# Recognition of a helical surface of MraZ by a nanobody

A binder for this site on MraZ, a transcriptional regulator from Paracoccaceae, had to cover a largely nonpolar helical surface while accommodating the charged and polar groups around it. Such a surface offers few directional bonds, so much of its recognition rests on side-chain shape.

Target sequence: MIKRFRGEWTNKVDAKGRVSIPASFRRVLETCDPDWNESLFPSLVLVYGRKGSGCIEGYSIRSIQEVDDMISALPRYSKNREILERLLNSNSIQTQVDENGRIVLSSKLREMIGITGEALFAGMGEKFQIWNL

Starting nanobody sequence: QVQLVESGGGLVQAGGSLRLSCAASGFTVSNTIMHWYRQAPGKEREWVAAIFTPLDTIHYADSVKGRFTISRDNAKNTVYLQMNSLKPEDTAVYYCNVLASPSGGGVEEYWGQGTQVTVSS

Here is the predicted structure of the unmutated complex.
Amino acid sequence: MIKRFRGEWTNKVDAKGRVSIPASFRRVLETCDPDWNESLFPSLVLVYGRKGSGCIEGYSIRSIQEVDDMISALPRYSKNREILERLLNSNSIQTQVDENGRIVLSSKLREMIGITGEALFAGMGEKFQIWNL
Amino acid sequence: QVQLVESGGGLVQAGGSLRLSCAASGFTVSNTIMHWYRQAPGKEREWVAAIFTPLDTIHYADSVKGRFTISRDNAKNTVYLQMNSLKPEDTAVYYCNVLASPSGGGVEEYWGQGTQVTVSS
Repeated sequence: MIKRFRGEWTNKVDAKGRVSIPASFRRVLETCDPDWNESLFPSLVLVYGRKGSGCIEGYSIRSIQEVDDMISALPRYSKNREILERLLNSNSIQTQVDENGRIVLSSKLREMIGITGEALFAGMGEKFQIWNL
Repeated sequence: QVQLVESGGGLVQAGGSLRLSCAASGFTVSNTIMHWYRQAPGKEREWVAAIFTPLDTIHYADSVKGRFTISRDNAKNTVYLQMNSLKPEDTAVYYCNVLASPSGGGVEEYWGQGTQVTVSS
């Protein structure tokens, strides 16, 4: 019944861009992943917003579905909905926690937020954020 | 219970400015899309501006870009619309709208009662 991301952690990012997801955050990702079971690894969606945001945001599968549902409640073919759909789809990537509890941050994502060796993970309730330390 | 209360409307001459406020109460923090809409007499309601909190991005209808600014004050749970360089065609009832996904799922939509803006030439 763990559904919210809480707390802060600092984890090292290796040369290939691997970084550990905090254990409590992994529990939320598992709880909020309808396809997850104990023989699998949880999925998540990384969202990187407009330039200058300073962070990458991580969403559980359930949380990103809630965002998609809100966008889908906007009138079909409206300009507002078109903008948000394009923005979210162009600025997100689904990925998976590996067997060692880590994700890969691509070189593009690391450059975008300026990660040089350590990342700060900050829980924000329905999502978490990844910052350069 | 959720309430949205608009204020700040009024009569203003063309070229003038107004600042609308939308005070929100009664909902739990979640990802939201916060909007201003407007409806002129005899016209359909049209979208004006939005804050998309999942990405913290701001968007405007083409007719108001460069003249209107949407913002929020999270401490006061209030959304603003600063309207500059007002034109008579901006005359409308302005509505605050929030889409939210509260815990337990689903999408909820909330509307305020509206505030009148009248721009005279």

Residues are numbered sequentially along each chain, not by an antibody scheme. All structures and effects on binding were computed rather than measured.

In the starting model, the binder's Ile33 (CDR1) and Phe52 (CDR2) lay against a patch formed by the target's Val67, Met70, Ile71 and Leu84. CDR2 extended toward the target's Tyr59 and Leu88, and CDR3 covered the helix from Glu66 to Ala73 and the adjoining Leu74. Each design was built on and compared with the reference, the best sequence up to that point.

1. The combination T32S, F52N, P54T and E108D was predicted to be a large setback. No reliable pose emerged. Binder Thr32 and Glu108 had contributed little contact, whereas Phe52 had covered the target's Val67, Ile71 and Leu84, and Pro54 had made backbone hydrogen bonds to its Tyr59 and Lys127. Putting polar residues at these two CDR2 positions was a plausible cause, although no mutation was isolated.

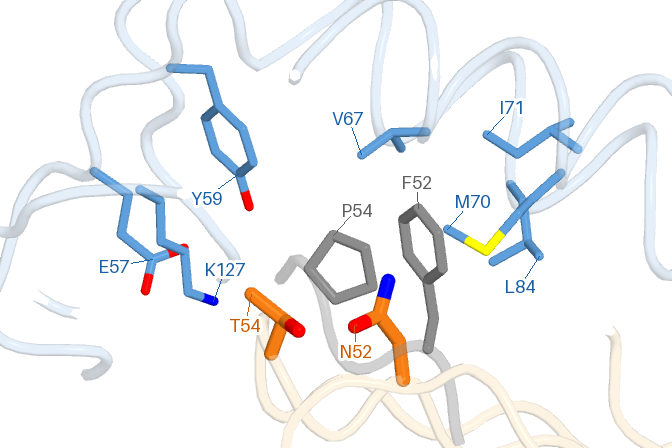
F52N and P54T overlaid on the earlier pose near target Tyr59, Val67, Leu84 and Lys127, with old side chains gray, new ones orange and target residues blue. Only one of the repeated predictions is pictured each time, with dashes for its possible hydrogen bonds; the text goes by what most predictions agree on, which may be fewer bonds.

2. Once L55V and L99W were in the sequence, predicted affinity was far lower, and the binder could not be placed with confidence. Its Leu55 had reached the target's Val47, Leu87 and Leu88, while Leu99 in CDR3 had rested on Ala73 and Leu74. Valine may have been too short for the first site, or tryptophan too bulky for the second.

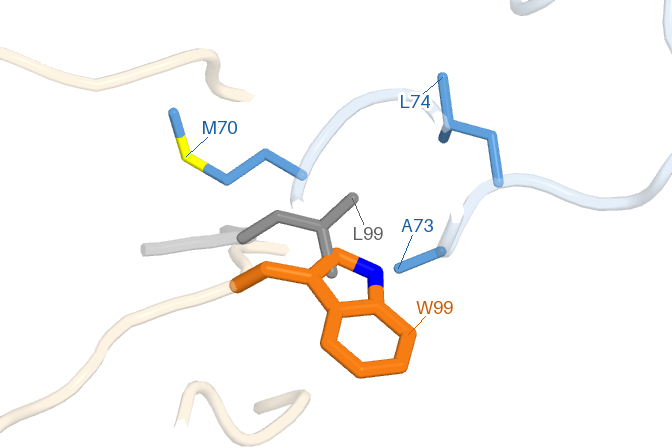
L99W overlaid on the earlier pose beside target Met70, Ala73 and Leu74.

3. With F52L, the binder was predicted to rank above the reference. Leucine kept the contacts with the target's Val67 and Leu84 and gave up Ile71. Nearby, binder Asn31 gained a hydrogen bond to target Glu66, and binder Asp56 a salt bridge to target Lys127, although some packing by the binder's Pro54, Leu55 and Leu99 was lost. The smaller side chain may have let the loops settle more favorably. This design became the reference.

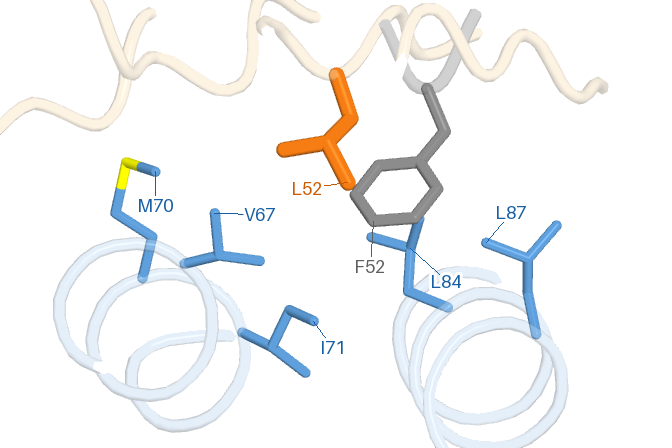
F52L among target Val67, Met70, Ile71, Leu84 and Leu87.

4. Once T57S was introduced, the modelled interaction weakened sharply. Binder Thr57 in CDR2 had packed against target Leu87, which serine, lacking the methyl group, only grazed. Binder Pro54 exchanged its backbone bond to target Lys127 for one to Tyr59, and binder His59 lost a hydrogen bond to target Asn80. In this background, the methyl apparently helped to position the loop.

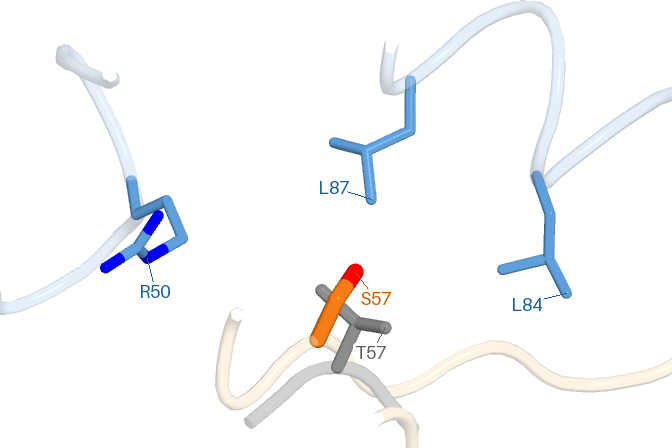
T57S beside target Arg50, Leu84 and Leu87.

5. I33W was likely a major setback, and it yielded no dependable model of the complex. Binder Ile33 had sat centrally, against the target's Met70, Ile71 and Leu84. Tryptophan is also hydrophobic, but its broad, rigid ring probably could not fit the same space.

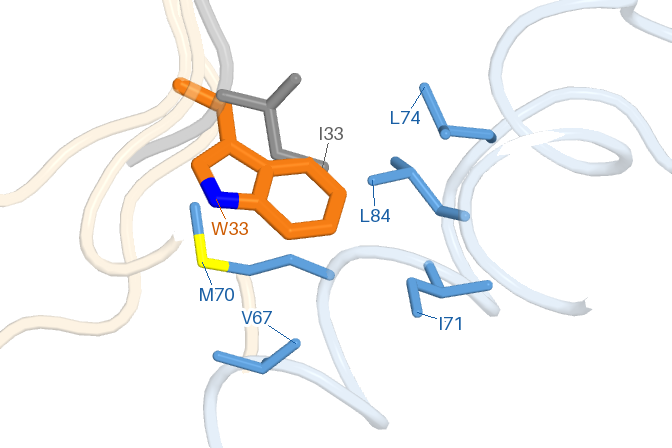
I33W among target Val67, Met70, Ile71, Leu74 and Leu84.

6. With A50T, L52F, L55Y and L99W in the sequence, expected affinity fell steeply and the pose became uncertain. Binder Ala50 had only skirted target Asn80, but the three leucines had met the target's Val67 and Leu84, Tyr59, and Met70 and Leu74, respectively. Replacing them all with aromatic residues may have crowded the interface. Phe52 had been accommodated in the starting design, so it was unlikely to be the whole explanation.

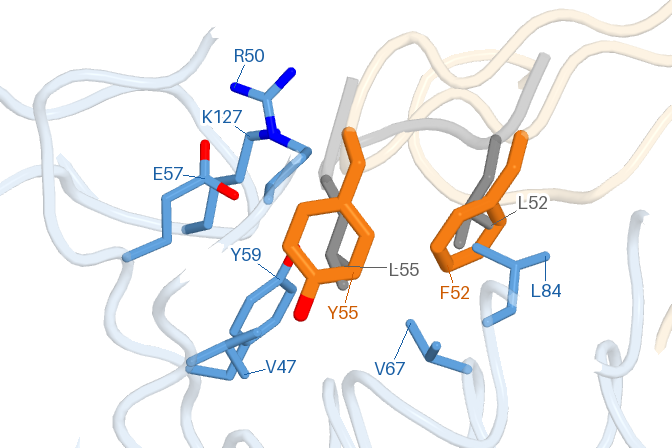
L55Y and L52F near target Arg50, Tyr59, Val67 and Leu84.

7. With L52Y, L55F, L99T and V107P, the binder likely ranked far below the reference. No credible pose was obtained. The same three leucines were replaced, along with binder Val107, which had covered the target's Asp69, Met70 and Ala73. Added bulk in CDR2, reduced nonpolar surface at position 99 and a constrained CDR3 backbone could each have contributed.

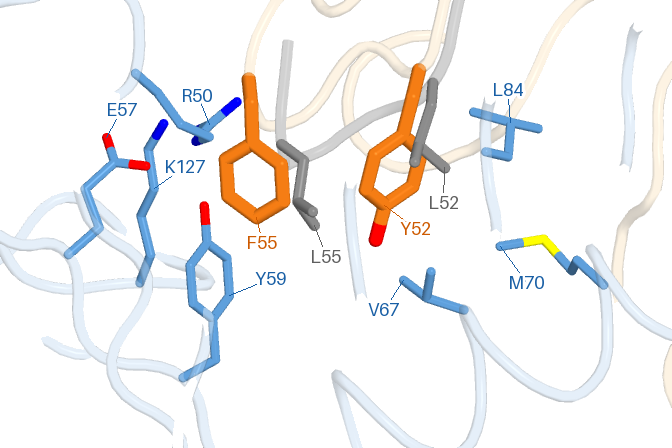
L55F and L52Y overlaid on the earlier pose near target Tyr59, Val67, Met70 and Leu84.

8. On introduction of L99Y, the predicted interaction became much weaker. Tyrosine kept the contact with target Leu74 but exchanged Met70 for Ala73. Binder Ile33 and Leu52 gained some packing, while the bonds from binder Asn31 to target Glu66 and from binder Pro54 to target Lys127 disappeared. The ring seemed to be accommodated only by shifting the rest of the interface.

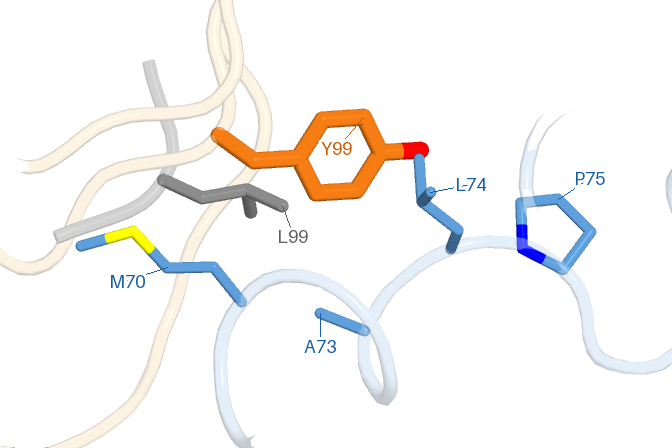
L99Y beside target Met70, Ala73, Leu74 and Pro75.

9. P54S was computed to be a severe setback, leaving the binder without a well-defined pose. Its Pro54 had packed against target Tyr59 and bonded through the backbone to Lys127. Serine retains a backbone carbonyl, so the more likely loss was the proline ring, which both supplies nonpolar surface and restricts the shape of the loop.

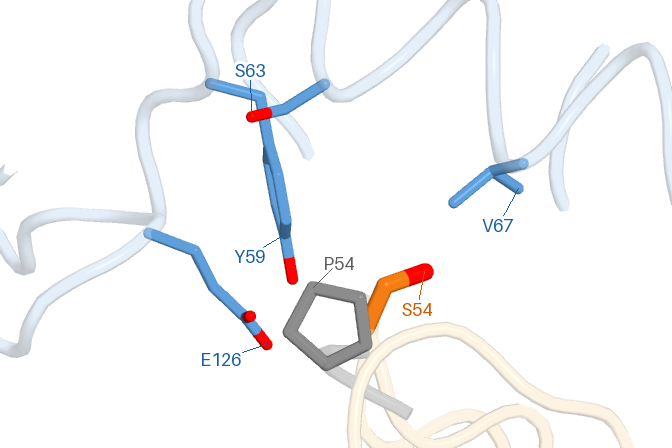
P54S near target Tyr59, Ser63, Val67 and Glu126.

10. Once I33E, A50S, L55M and T57R were present, predicted affinity was much lower, with no trustworthy pose. Glutamate replaced a binder residue lying against the target's Met70, Ile71 and Leu84, and arginine replaced one lying against Leu87. Removing water from a charge without providing a partner is costly, which offered a likely explanation, though the four mutations were not separated.

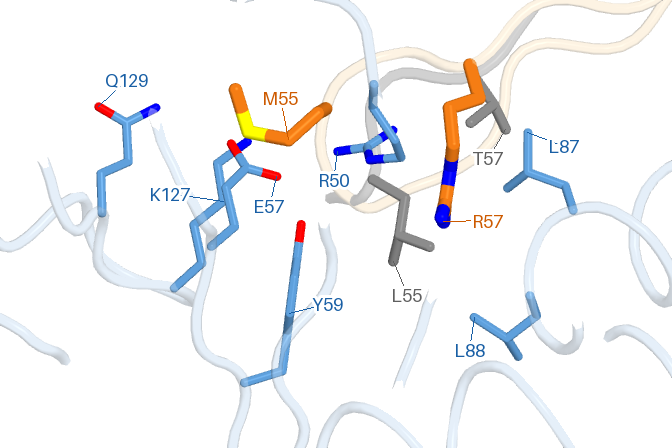
T57R and L55M overlaid on the earlier pose near target Arg50, Tyr59, Leu87 and Leu88.

11. With S30P, I33L, L52G and G104M, the binder was expected to rank alongside the reference, which was retained. Binder Leu33 kept contact with the target's Met70 and Leu84, Pro30 lost the serine's hydrogen bond to target Glu126, and neither Gly52 nor Met104 made a lasting contact. New interactions, including a hydrogen bond from binder Thr53 to target Tyr59, may have compensated. A side chain at position 52 was thus dispensable in this combination.

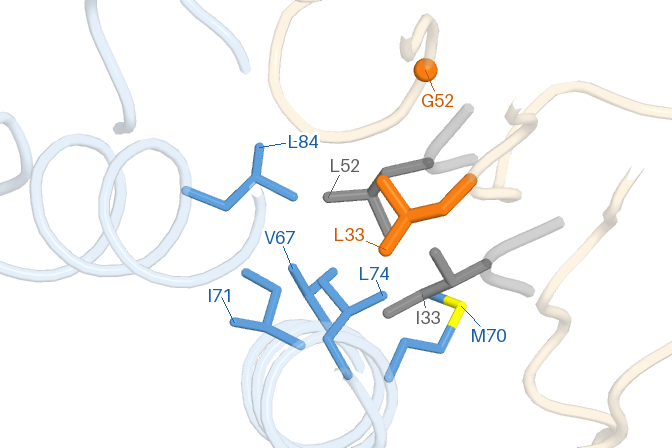
I33L and L52G near target Val67, Met70, Ile71, Leu74 and Leu84.

12. Once L55I was introduced, the modelled interaction weakened. Binder Leu55 had packed against target Tyr59, and isoleucine kept this contact while adding Val67, Leu88 and a backbone hydrogen bond to Arg50. The contacts therefore did not explain the result. Branching next to the backbone may have suited this loop poorly.

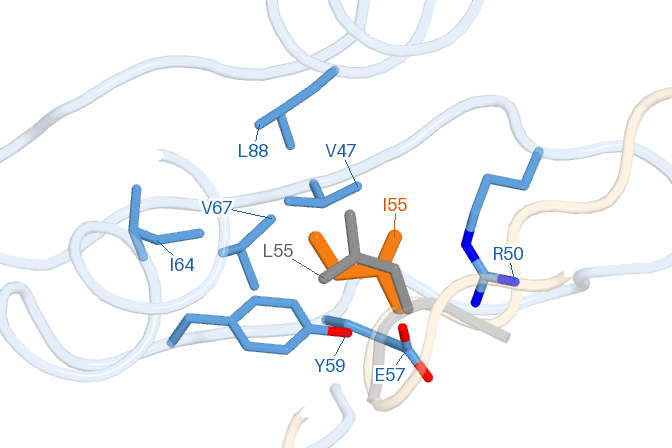
L55I among target Arg50, Tyr59, Val67 and Leu88.

13. N31F was likely a substantial setback. Binder Asn31 in CDR1 had hydrogen-bonded to the target's Ser63 and Glu66. Phenylalanine instead packed against Ser63, Val67, Met70 and Glu126, and the salt bridge from binder Asp56 to target Lys127 was lost, although another formed between binder Asp62 and target Lys79. Covering polar groups with a ring unable to hydrogen-bond to them probably cost more than the packing returned.

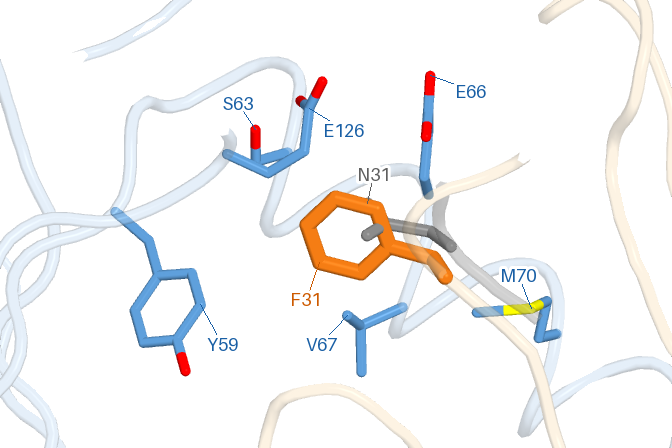
N31F beside target Ser63, Glu66, Val67, Met70 and Glu126.

14. With I33L, T57S, H59V and L99I in the sequence, predicted affinity was higher. Binder Leu33 traded the target's Ile71 for Leu74, and Ile99 added Ala73 to Met70 and Leu74. Binder Val59 kept the packing against target Ile83 and Leu84 but lost the histidine's hydrogen bond to Asn80, which found a new partner in framework Tyr37. Binder Pro54 lost its bond to target Lys127, and Ser57 only brushed target Arg50 and Leu87. T57S, costly alone, was tolerated here, perhaps because the surrounding residues had repacked. No single mutation could be credited, and all four were carried into the new reference.

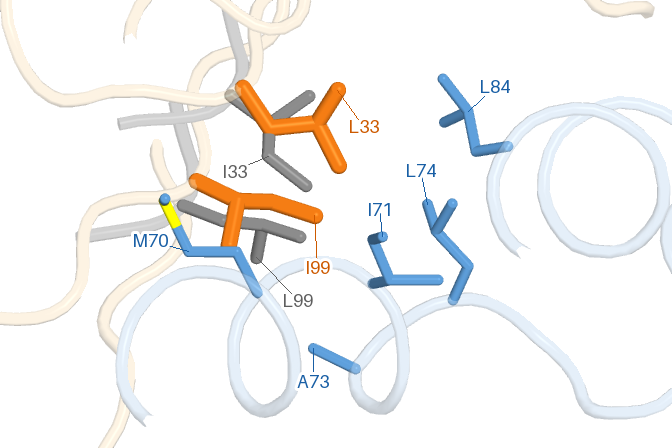
I33L and L99I against target Met70, Ile71, Ala73, Leu74 and Leu84.

15. With T53G and P102K, the binder likely ranked above the reference. Neither position made a persistent contact before or after, and binder Ser101 lost its packing against target Met70, so the contacts left the gain unexplained. Both mutations allow more backbone freedom and may have relieved strain in CDR2 or CDR3. The pair was carried forward.

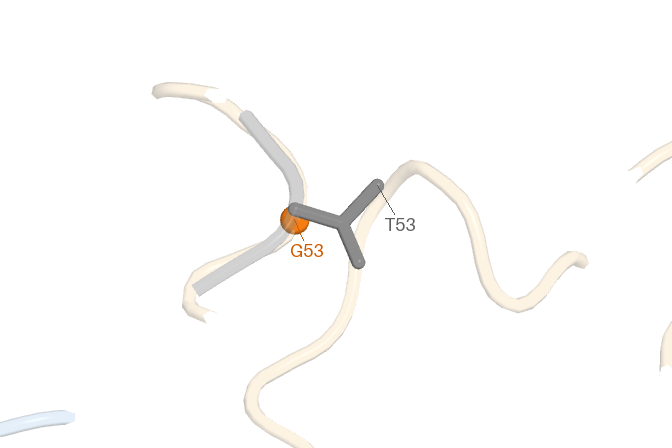
T53G, with no target residue close enough to be drawn.

16. Once L55Q and I99V were introduced, the computed interaction weakened greatly. In the reference, binder Leu55 packed against the target's Tyr59, Val67 and Leu88 and made a backbone bond to Arg50. Glutamine retained only the Arg50 and Tyr59 contacts. Binder Val99 kept target Met70 but no longer reached Ala73 or Leu74, and Pro54 lost its bond to target Tyr59. Both mutations reduced nonpolar coverage, and either could have been responsible.

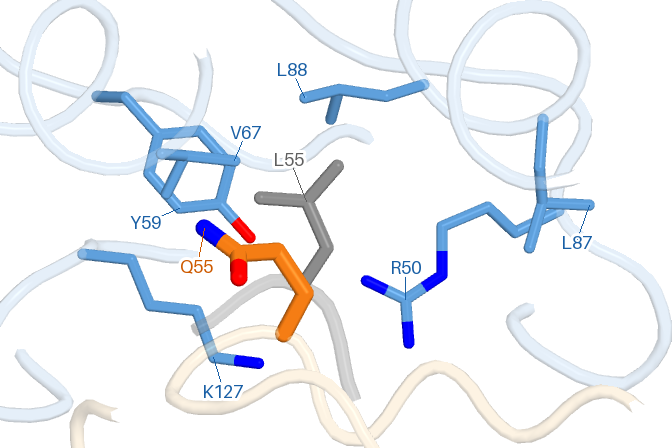
L55Q near target Arg50, Tyr59, Val67, Leu87 and Leu88.

The best sequence overall was design 15, carrying I33L, F52L, T53G, T57S, H59V, L99I and P102K. It was predicted to bind far better than the starting nanobody, and its interface was modelled with confidence.

Final sequence: QVQLVESGGGLVQAGGSLRLSCAASGFTVSNTLMHWYRQAPGKEREWVAAILGPLDSIVYADSVKGRFTISRDNAKNTVYLQMNSLKPEDTAVYYCNVIASKSGGGVEEYWGQGTQVTVSS

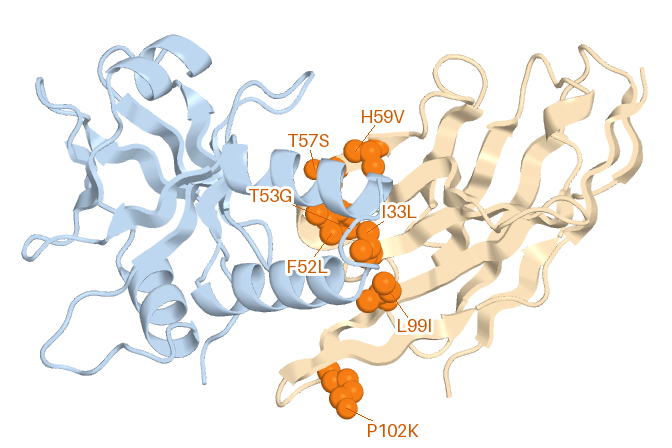
The final complex, with the target pale blue, the binder pale orange and side chains that differ from the start as orange spheres.

For this target, the predictions favored medium-sized aliphatic side chains across the helical surface. Binder Leu33 and Ile99 covered the target's Met70 and Leu74, Leu52 met Val67 and Leu84, Val59 met Ile83 and Leu84, and Val107 met Asp69 and Met70. In CDR2 they favored keeping Pro54 and Leu55, whose side chains packed around target Val67 and whose backbones bonded to Tyr59 and Arg50. At the margins, they favored a hydrogen-bonding residue at binder position 31 and partners such as His35 and Tyr37 for target Asn80. Position 57 accepted threonine or serine depending on its neighbors, and Gly53 with Lys102 helped as a pair without direct contact.

The predictions argued against large aromatic residues at binder positions 31, 33 and 99, serine at 54 and isoleucine at 55. Less directly, since these appeared only in combinations, they also argued against charges facing the nonpolar surface and against shorter or more polar residues at 55 and 99.